# A nanobody against a HicB family antitoxin

The target was a type II toxin-antitoxin system HicB family antitoxin from Cyanophyceae, possibly a single domain of it.

Target sequence: MLNYKGYTGQLNIDIEAGLIFGRVLGIRDVVTFKGDTVVEAKQAFQDSVDDYLEFCQELGQEPD

Starting nanobody, numbered sequentially along the chain: QVQLQESGGGLEQAGDSLRLSCAASGLTSSNYTMGWFRQAPGKEREFVAYIDGSDGSTYYTNSVKGRFTISRDNAKNTVYLQMNSLKPEDTAVYYCARGLGSSGDESEEVYHYWGQGTQVTVSS

In silico complex, binder last:
């Protein structure tokens, strides 16, 4: 489980694809990310959380 | 605020090419997925293509493989759909869409920002 700015990311490994897929947990919006390595997947998770927060701010909406 | 605006639609002849653009404004992050969907008259909106944010991998519905190419220019926050060898069945309103994460999907639920759509009409 990844953590960033109070959000949790779940990772799943797809060995056949050689990829790591992830989803941000605990929010109503569907936010998914991926990377070829754990380092890349972790960075993608952090970017997704930042995008989600910016999305909420721009709409004047309360983030989950 | 993030806004998506499609452009480049029009009337074309079968066999022609057309390039659609989708300009995104607002966010500073470049690690997001973008997709194209289309809706023909009397049909449900269907997936056309998406491009992932992490590695730029592209995915296409079977009916457009080899004819359509999705690409992006992150410096301009713009995604493109190059449509070659157009067929009358490509006639539809084309929508661009943007996710909040780097991984796209054929499912519309992954995308949170949508454009207004641009009409593409292909006559035989």
């Amino acid at each position: 489980m990844l953590n960033y700015k109070g959000y949790t990311g779940q990772l799943n490994i797809d060995i056949e694809a050689g990829l790591i897929f992830g989803r941000v947990l605990g929010i109503r919006d569907v936010v998914t990310f991926k990377g070829d390595t754990v380092v890349e997947a972790k960075q993608a998770f952090q970017d997704s959380v930042d995008d989600y927060l910016e999305f909420c701010q721009e709409l004047g909406q309360e983030p989950d | 605020q993030v806004q998506l605006q499609e452009s480049g639609g029009g009337l074309e002849q079968a066999g022609d090419s057309l390039r659609l653009s989708c300009a995104a404004s607002g966010l500073t992050s470049s690690n997001y997925t973008m997709g194209w969907f289309r809706q023909a008259p009397g049909k449900e909106r269907e997936f056309v293509a998406y491009i992932d944010g992490s590695d730029g991998s592209t995915y296409y519905t079977n009916s457009v493989k080899g004819r359509f190419t999705i690409s992006r220019d992150n410096a301009k926050n713009t995604v493109y759909l190059q449509m070659n060898s157009l067929k009358p069945e490509d006639t539809a309103v084309y929508y661009c869409a943007r996710g909040l994460g780097s991984s796209g999907d054929e499912s519309e639920e992954v995308y949170h920002y949508w454009g207004q759509g641009t009409q593409v009409t292909v006559s035989s």

All structures and effects on binding described here were computed, and none was measured.

## CDR3 along the target's strand

The first variant, S102N in CDR3, left predicted binding unchanged. Serine had paired its backbone with the target's T32 and hydrogen-bonded to the backbone of K34. Asparagine kept these bonds and reached the target's F33, but the binder's S103 lost its backbone pairing with T32. Gain and loss may have cancelled, and the starting design remained the parent sequence.

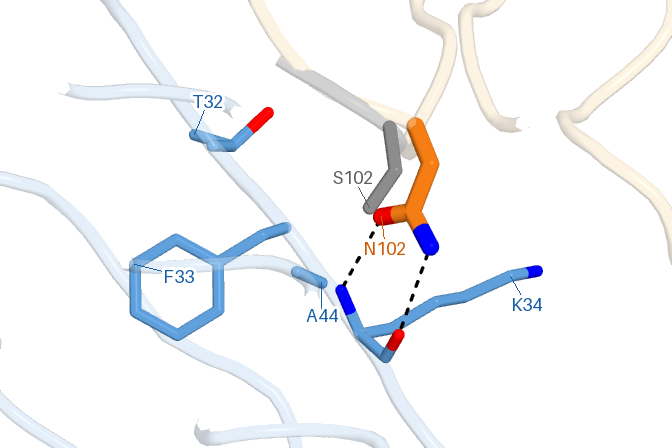
S102N beside the target's T32, F33 and K34, with the old side chain gray, the new one orange and target residues blue. The close-ups each come from a single predicted structure, whose polar contacts are dashed; the text goes by what most predictions agree on, which may be fewer bonds.

Combining S102N with T33S in CDR1 and G104A in CDR3 also made no appreciable difference to predicted binding. Positions 33 and 104 had no stable target contact before or after. N102 again touched the target's F33, but neither it nor S103 paired backbones with T32, and the binder's D52 and D55 loosened their hold on the target's K34. Why these losses cost so little was unclear.

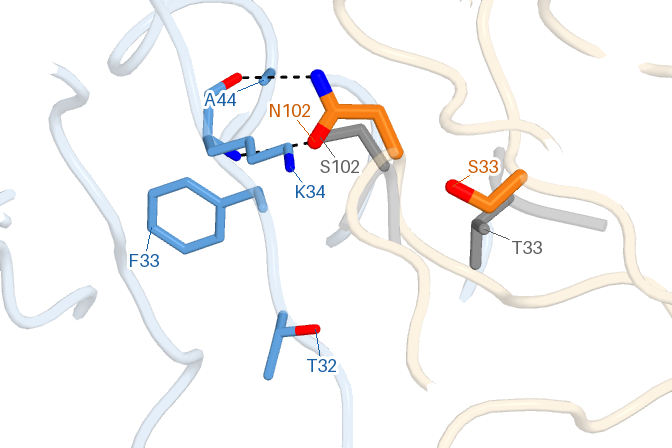
S102N and T33S with the target's T32, F33, K34 and A44.

With V110Y, in CDR3, the modelled interface was about as good as before. Valine had only grazed the target's V30 and T32, whereas the larger tyrosine lay against both. The added contact brought no evident benefit.

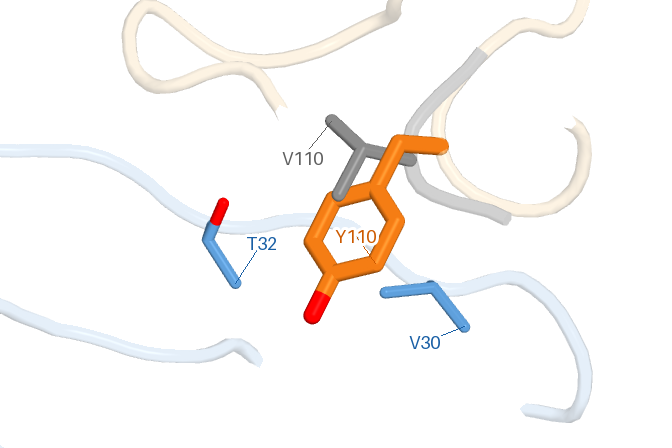
V110Y beside the target's V30 and T32.

## The CDR loops, the acidic helix and K34

The CDR1 mutation N31H was predicted to bind about as well as the parent sequence. Asparagine had hydrogen-bonded to D47 in the target's helix, and histidine made no lasting contact, so that bond appeared dispensable.

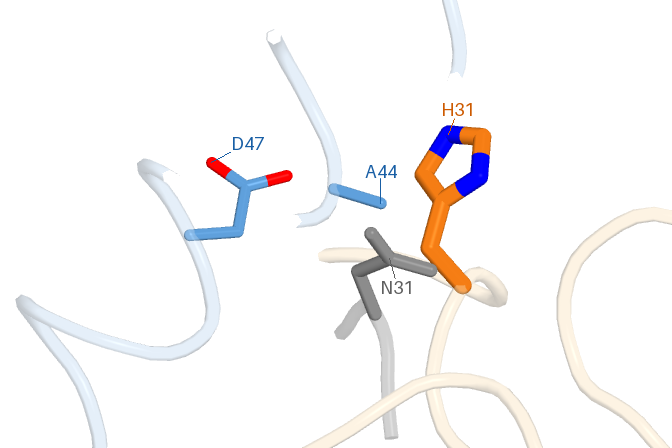
N31H near the target's A44 and D47.

S29N, also in CDR1, had no clear effect on predicted binding. Serine had just brushed the target's D51 and asparagine held no contact, as suits a position at the margin of the interface.

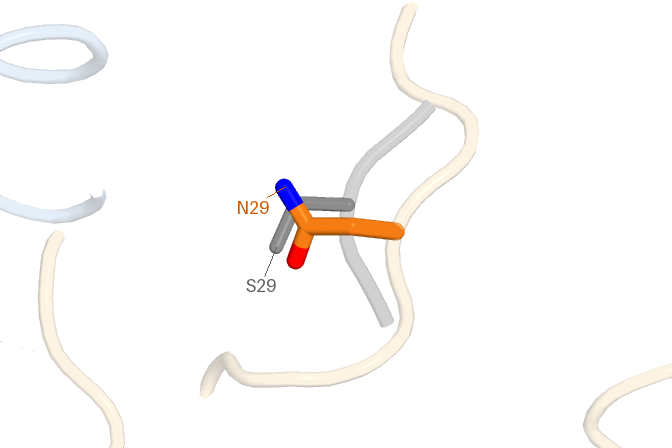
S29N with the old binder laid onto the new pose and no target residue close enough to draw.

A variant with L27R in CDR1 and L100Y and S102R in CDR3 was predicted to bind worse. It could not be placed reliably on the target, so its contacts were unknown. L27 had made no stable contact, but L100 had nestled among the target's V31, D51, Y52 and F55, and S102 had bonded to the strand. Larger side chains might have crowded either CDR3 site, though no single mutation could be blamed.

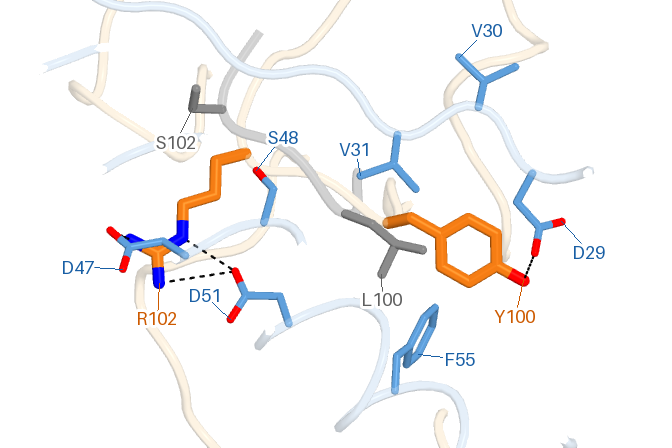
L100Y and S102R with target residues including V31, D51 and F55.

Predicted binding was unchanged by D52N in CDR2. Aspartate had formed a salt bridge with the target's K34, and neutral asparagine kept only the close contact. The binder's D55 still paired with that lysine, which may have made the lost bridge redundant. The backbone of the binder's Q1 also gained a hydrogen bond to the target's E58.

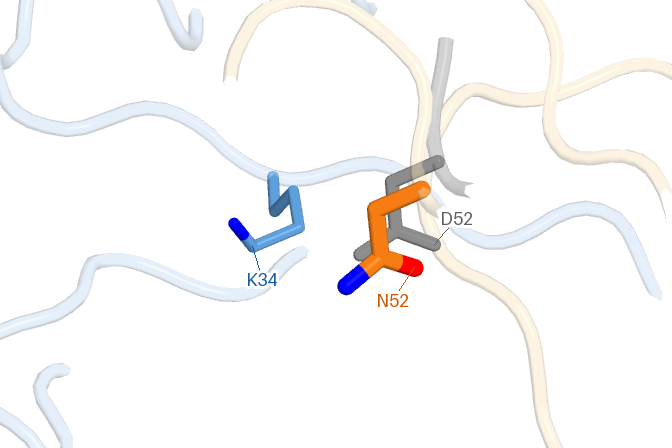
D52N beside the target's K34.

The variant carrying L27R and Y32R in CDR1 and L100H in CDR3 was predicted to bind better, and it became the parent sequence. Where L27 had been idle, R27 formed a salt bridge with the target's E54. Y32 had only skimmed the target's D51, whereas R32 rested against D47 and hydrogen-bonded to S48. H100 kept leucine's contacts with the target's V31, D51, Y52 and F55, and it added hydrogen bonds to D51 and, through its backbone, to S48. Elsewhere, the binder's V110 settled against the target's V30, and its H112 left the target's F55.

Arginines plausibly suited this acidic helix, and histidine a site that was partly hydrophobic and partly charged, but the credit could not be divided among them. Since L27R had also been in the earlier, poorer combination, it was evidently tolerable in the right company.

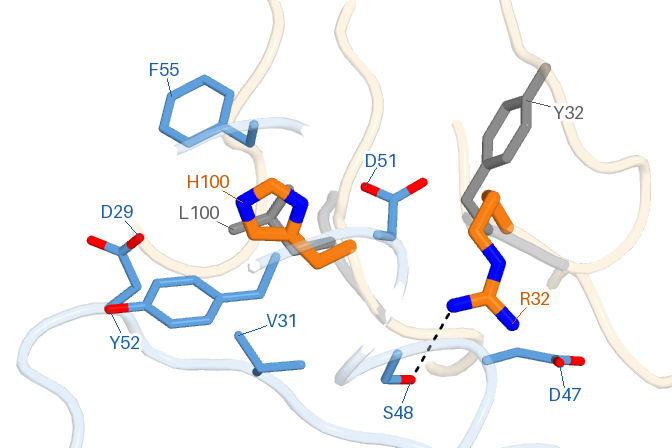
L100H and Y32R with target residues including D47, S48, D51, Y52 and F55.

## Around the target's V30 to K34

On the new parent sequence, V110Y again left predicted binding about level. Tyrosine extended valine's contact with the target's V30 to T32, while the binder's S103 lost its backbone pairing and close fit with T32. The binder's S54 also replaced D52 in lying against the target's K34. Contacts seemed to have been traded with no net gain.

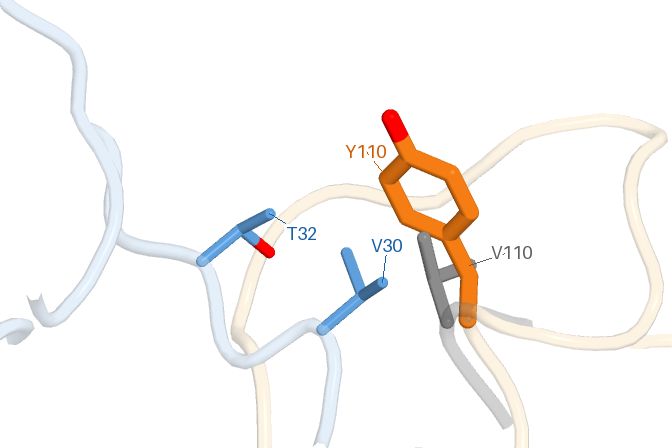
V110Y with the target's V30 and T32.

With D52N and S54A in CDR2 and S102H in CDR3, the modelled interface deteriorated sharply. No dependable arrangement of the complex emerged. D52N had been harmless earlier, and S54 had no stable contact in this parent sequence. Suspicion therefore fell on the bulky histidine replacing a serine bonded to the target's strand, although S102H was not tested alone.

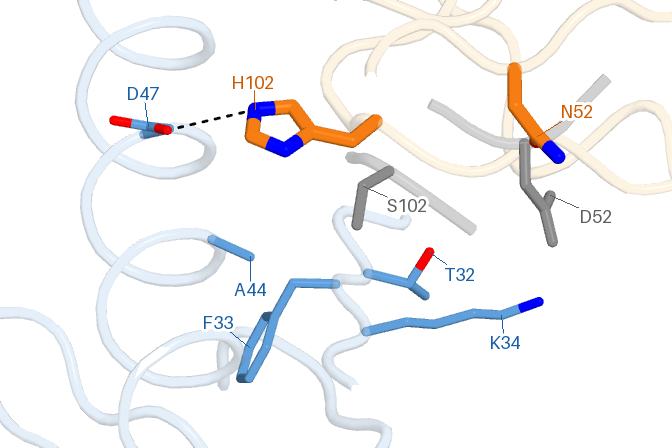
S102H and D52N with target residues including T32, F33 and K34.

When S102N was tried again by itself, predicted binding improved, and the mutation joined the parent sequence. As before, asparagine kept serine's bonds to the target's T32 and K34 and added contact with F33, at the cost of S103's backbone pairing. This time the binder's Y113 also gained a hydrogen bond to the target's D51. The binder's R32 switched its bond from the target's S48 to the backbone of D47, and the binder's N31 released D47. A mutation that had been neutral thus helped in a new background, perhaps through these shifts along the helix.

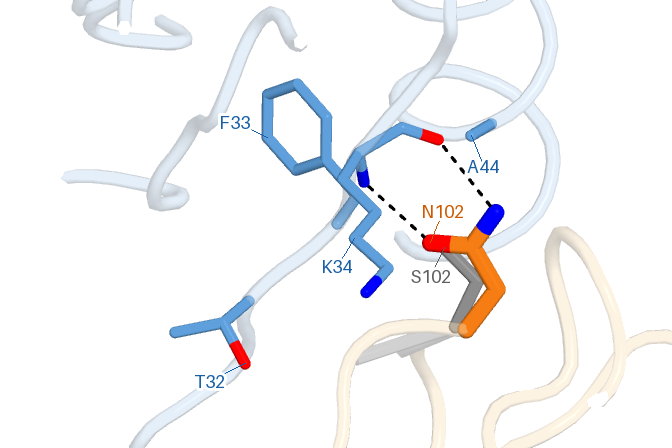
S102N with the target's T32, F33, K34 and A44.

Repeating D52N gave a variant expected to be neither a stronger nor a weaker binder. Asparagine again stayed against the target's K34 without the salt bridge, and the binder's R32 lost contact with the target's D51. The charge at position 52 once more appeared optional.

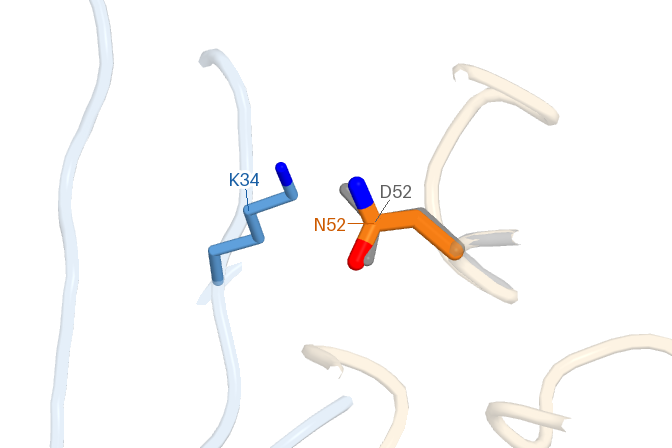
D52N next to the target's K34.

N102L was predicted to bind far worse. Its position on the target was too uncertain to assign contacts. Leucine is close to asparagine in size, but its side chain cannot hydrogen-bond to the backbone of the target's K34, which may explain the loss.

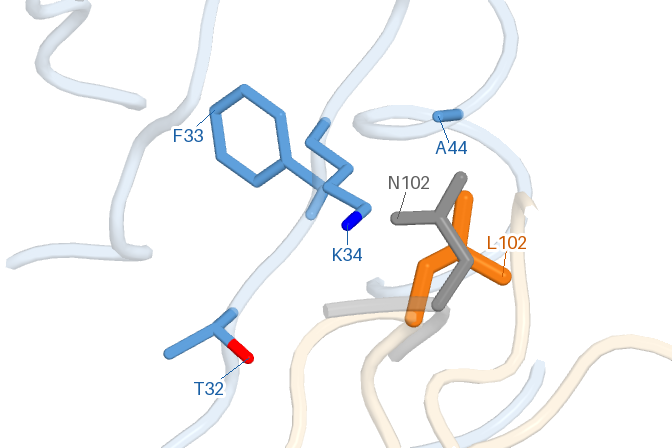
N102L with the target's T32, F33, K34 and A44.

N102G likewise reduced predicted binding greatly and gave no trustworthy model of the complex. Glycine removed the side chain that had touched the target's F33 and bonded to K34, and it may have made the loop more flexible. Since serine and asparagine both served here, the site appeared to need a small side chain able to form a hydrogen bond.

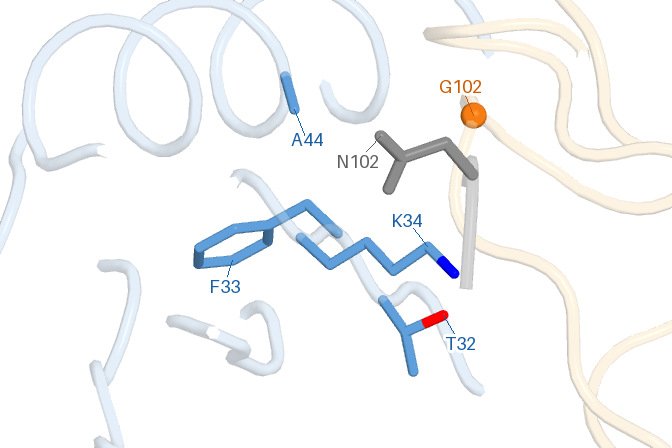
N102G with the target's T32, F33, K34 and A44.

## CDR3 beside the target's V30

The CDR3 mutation E109L improved the modelled interface and was carried into the parent sequence. Glutamate and leucine both lay against the target's V30. The binder's S103 regained its backbone pairing with the target's T32, while R27 lost its salt bridge to the target's E54 and V110 eased away from V30. Leucine might have helped by offering a hydrophobic partner to valine, or by removing a negative charge near an acidic target.

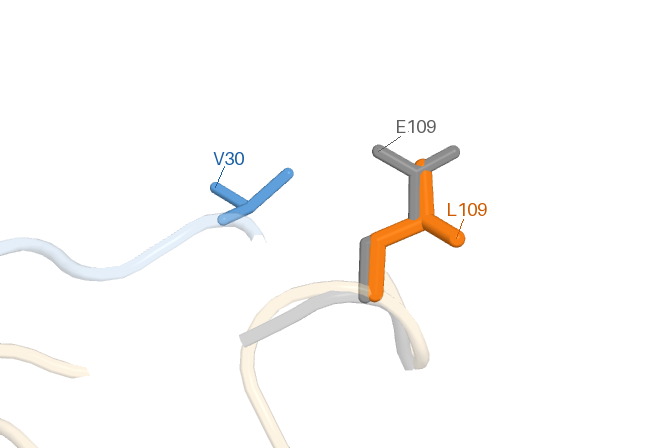
E109L beside the target's V30.

L109R was predicted to bind about as well as this parent sequence, which kept its leucine. Arginine also rested against the target's V30, and the binder's V110 regained contact there. That a positive side chain matched a hydrophobic one suggested that the earlier gain came mainly from removing glutamate's charge.

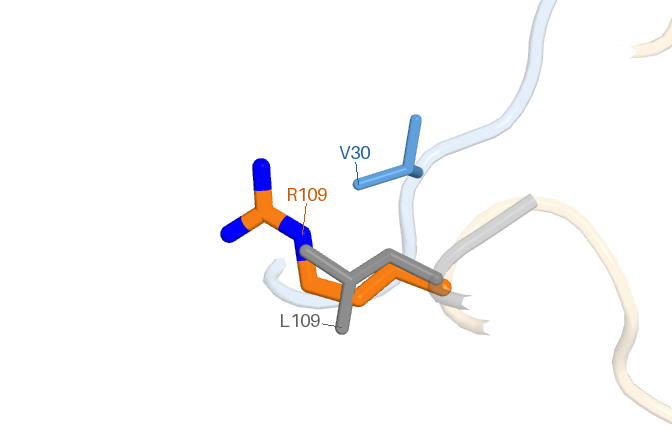
L109R beside the target's V30.

V110L was expected to be a weaker binder. Leucine pressed against the target's V30 and T32, which valine had only brushed. However, S103 lost its backbone pairing with T32, and the binder's D52 and D55 lost contact and a salt bridge, respectively, with the target's K34. Similar losses and a larger tyrosine had been tolerated in earlier backgrounds, so neither the contacts nor size fully explained the result.

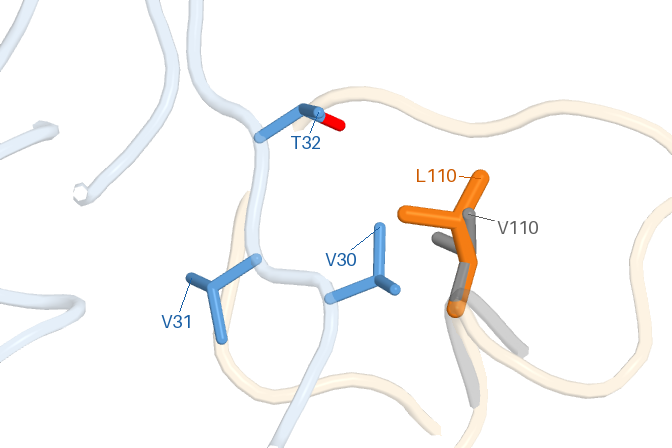
V110L with the target's V30, V31 and T32.

## What the target wants from a binder

The best design carried L27R, Y32R, L100H, S102N and E109L. It was predicted to bind far better than the starting nanobody, with moderate confidence in its modelled interface.

Final sequence: QVQLQESGGGLEQAGDSLRLSCAASGRTSSNRTMGWFRQAPGKEREFVAYIDGSDGSTYYTNSVKGRFTISRDNAKNTVYLQMNSLKPEDTAVYYCARGHGNSGDESELVYHYWGQGTQVTVSS

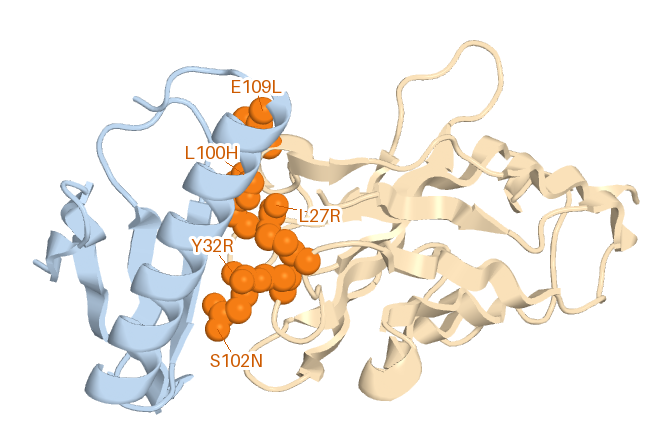
The final complex, with the target pale blue, the binder pale orange and side chains that differ from the start as orange spheres.

The predictions favored positive and hydrogen-bonding side chains facing the target's acidic helix. In the final model, the binder's R27 formed salt bridges with the target's D51 and E58, R32 engaged D47 and D51, and R98 and Y113 also bonded to D51. The binder's H100 sat among the target's V31, D51, Y52 and F55. R27, R32 and H100 were supported only as a set.

Along the target's strand, the predictions favored a small polar residue at binder position 102, preferably asparagine, with S103 beside it pairing with the target's T32. The binder's D52 and D55 met the target's K34, though D52's charge was dispensable. Beside the target's V30, leucine or arginine suited position 109, and valine sufficed at 110.

The choices to avoid were glutamate at 109, leucine at 110, and leucine or glycine at 102. Arginine or histidine at 102 and tyrosine at 100 were also suspect, but appeared only in combinations.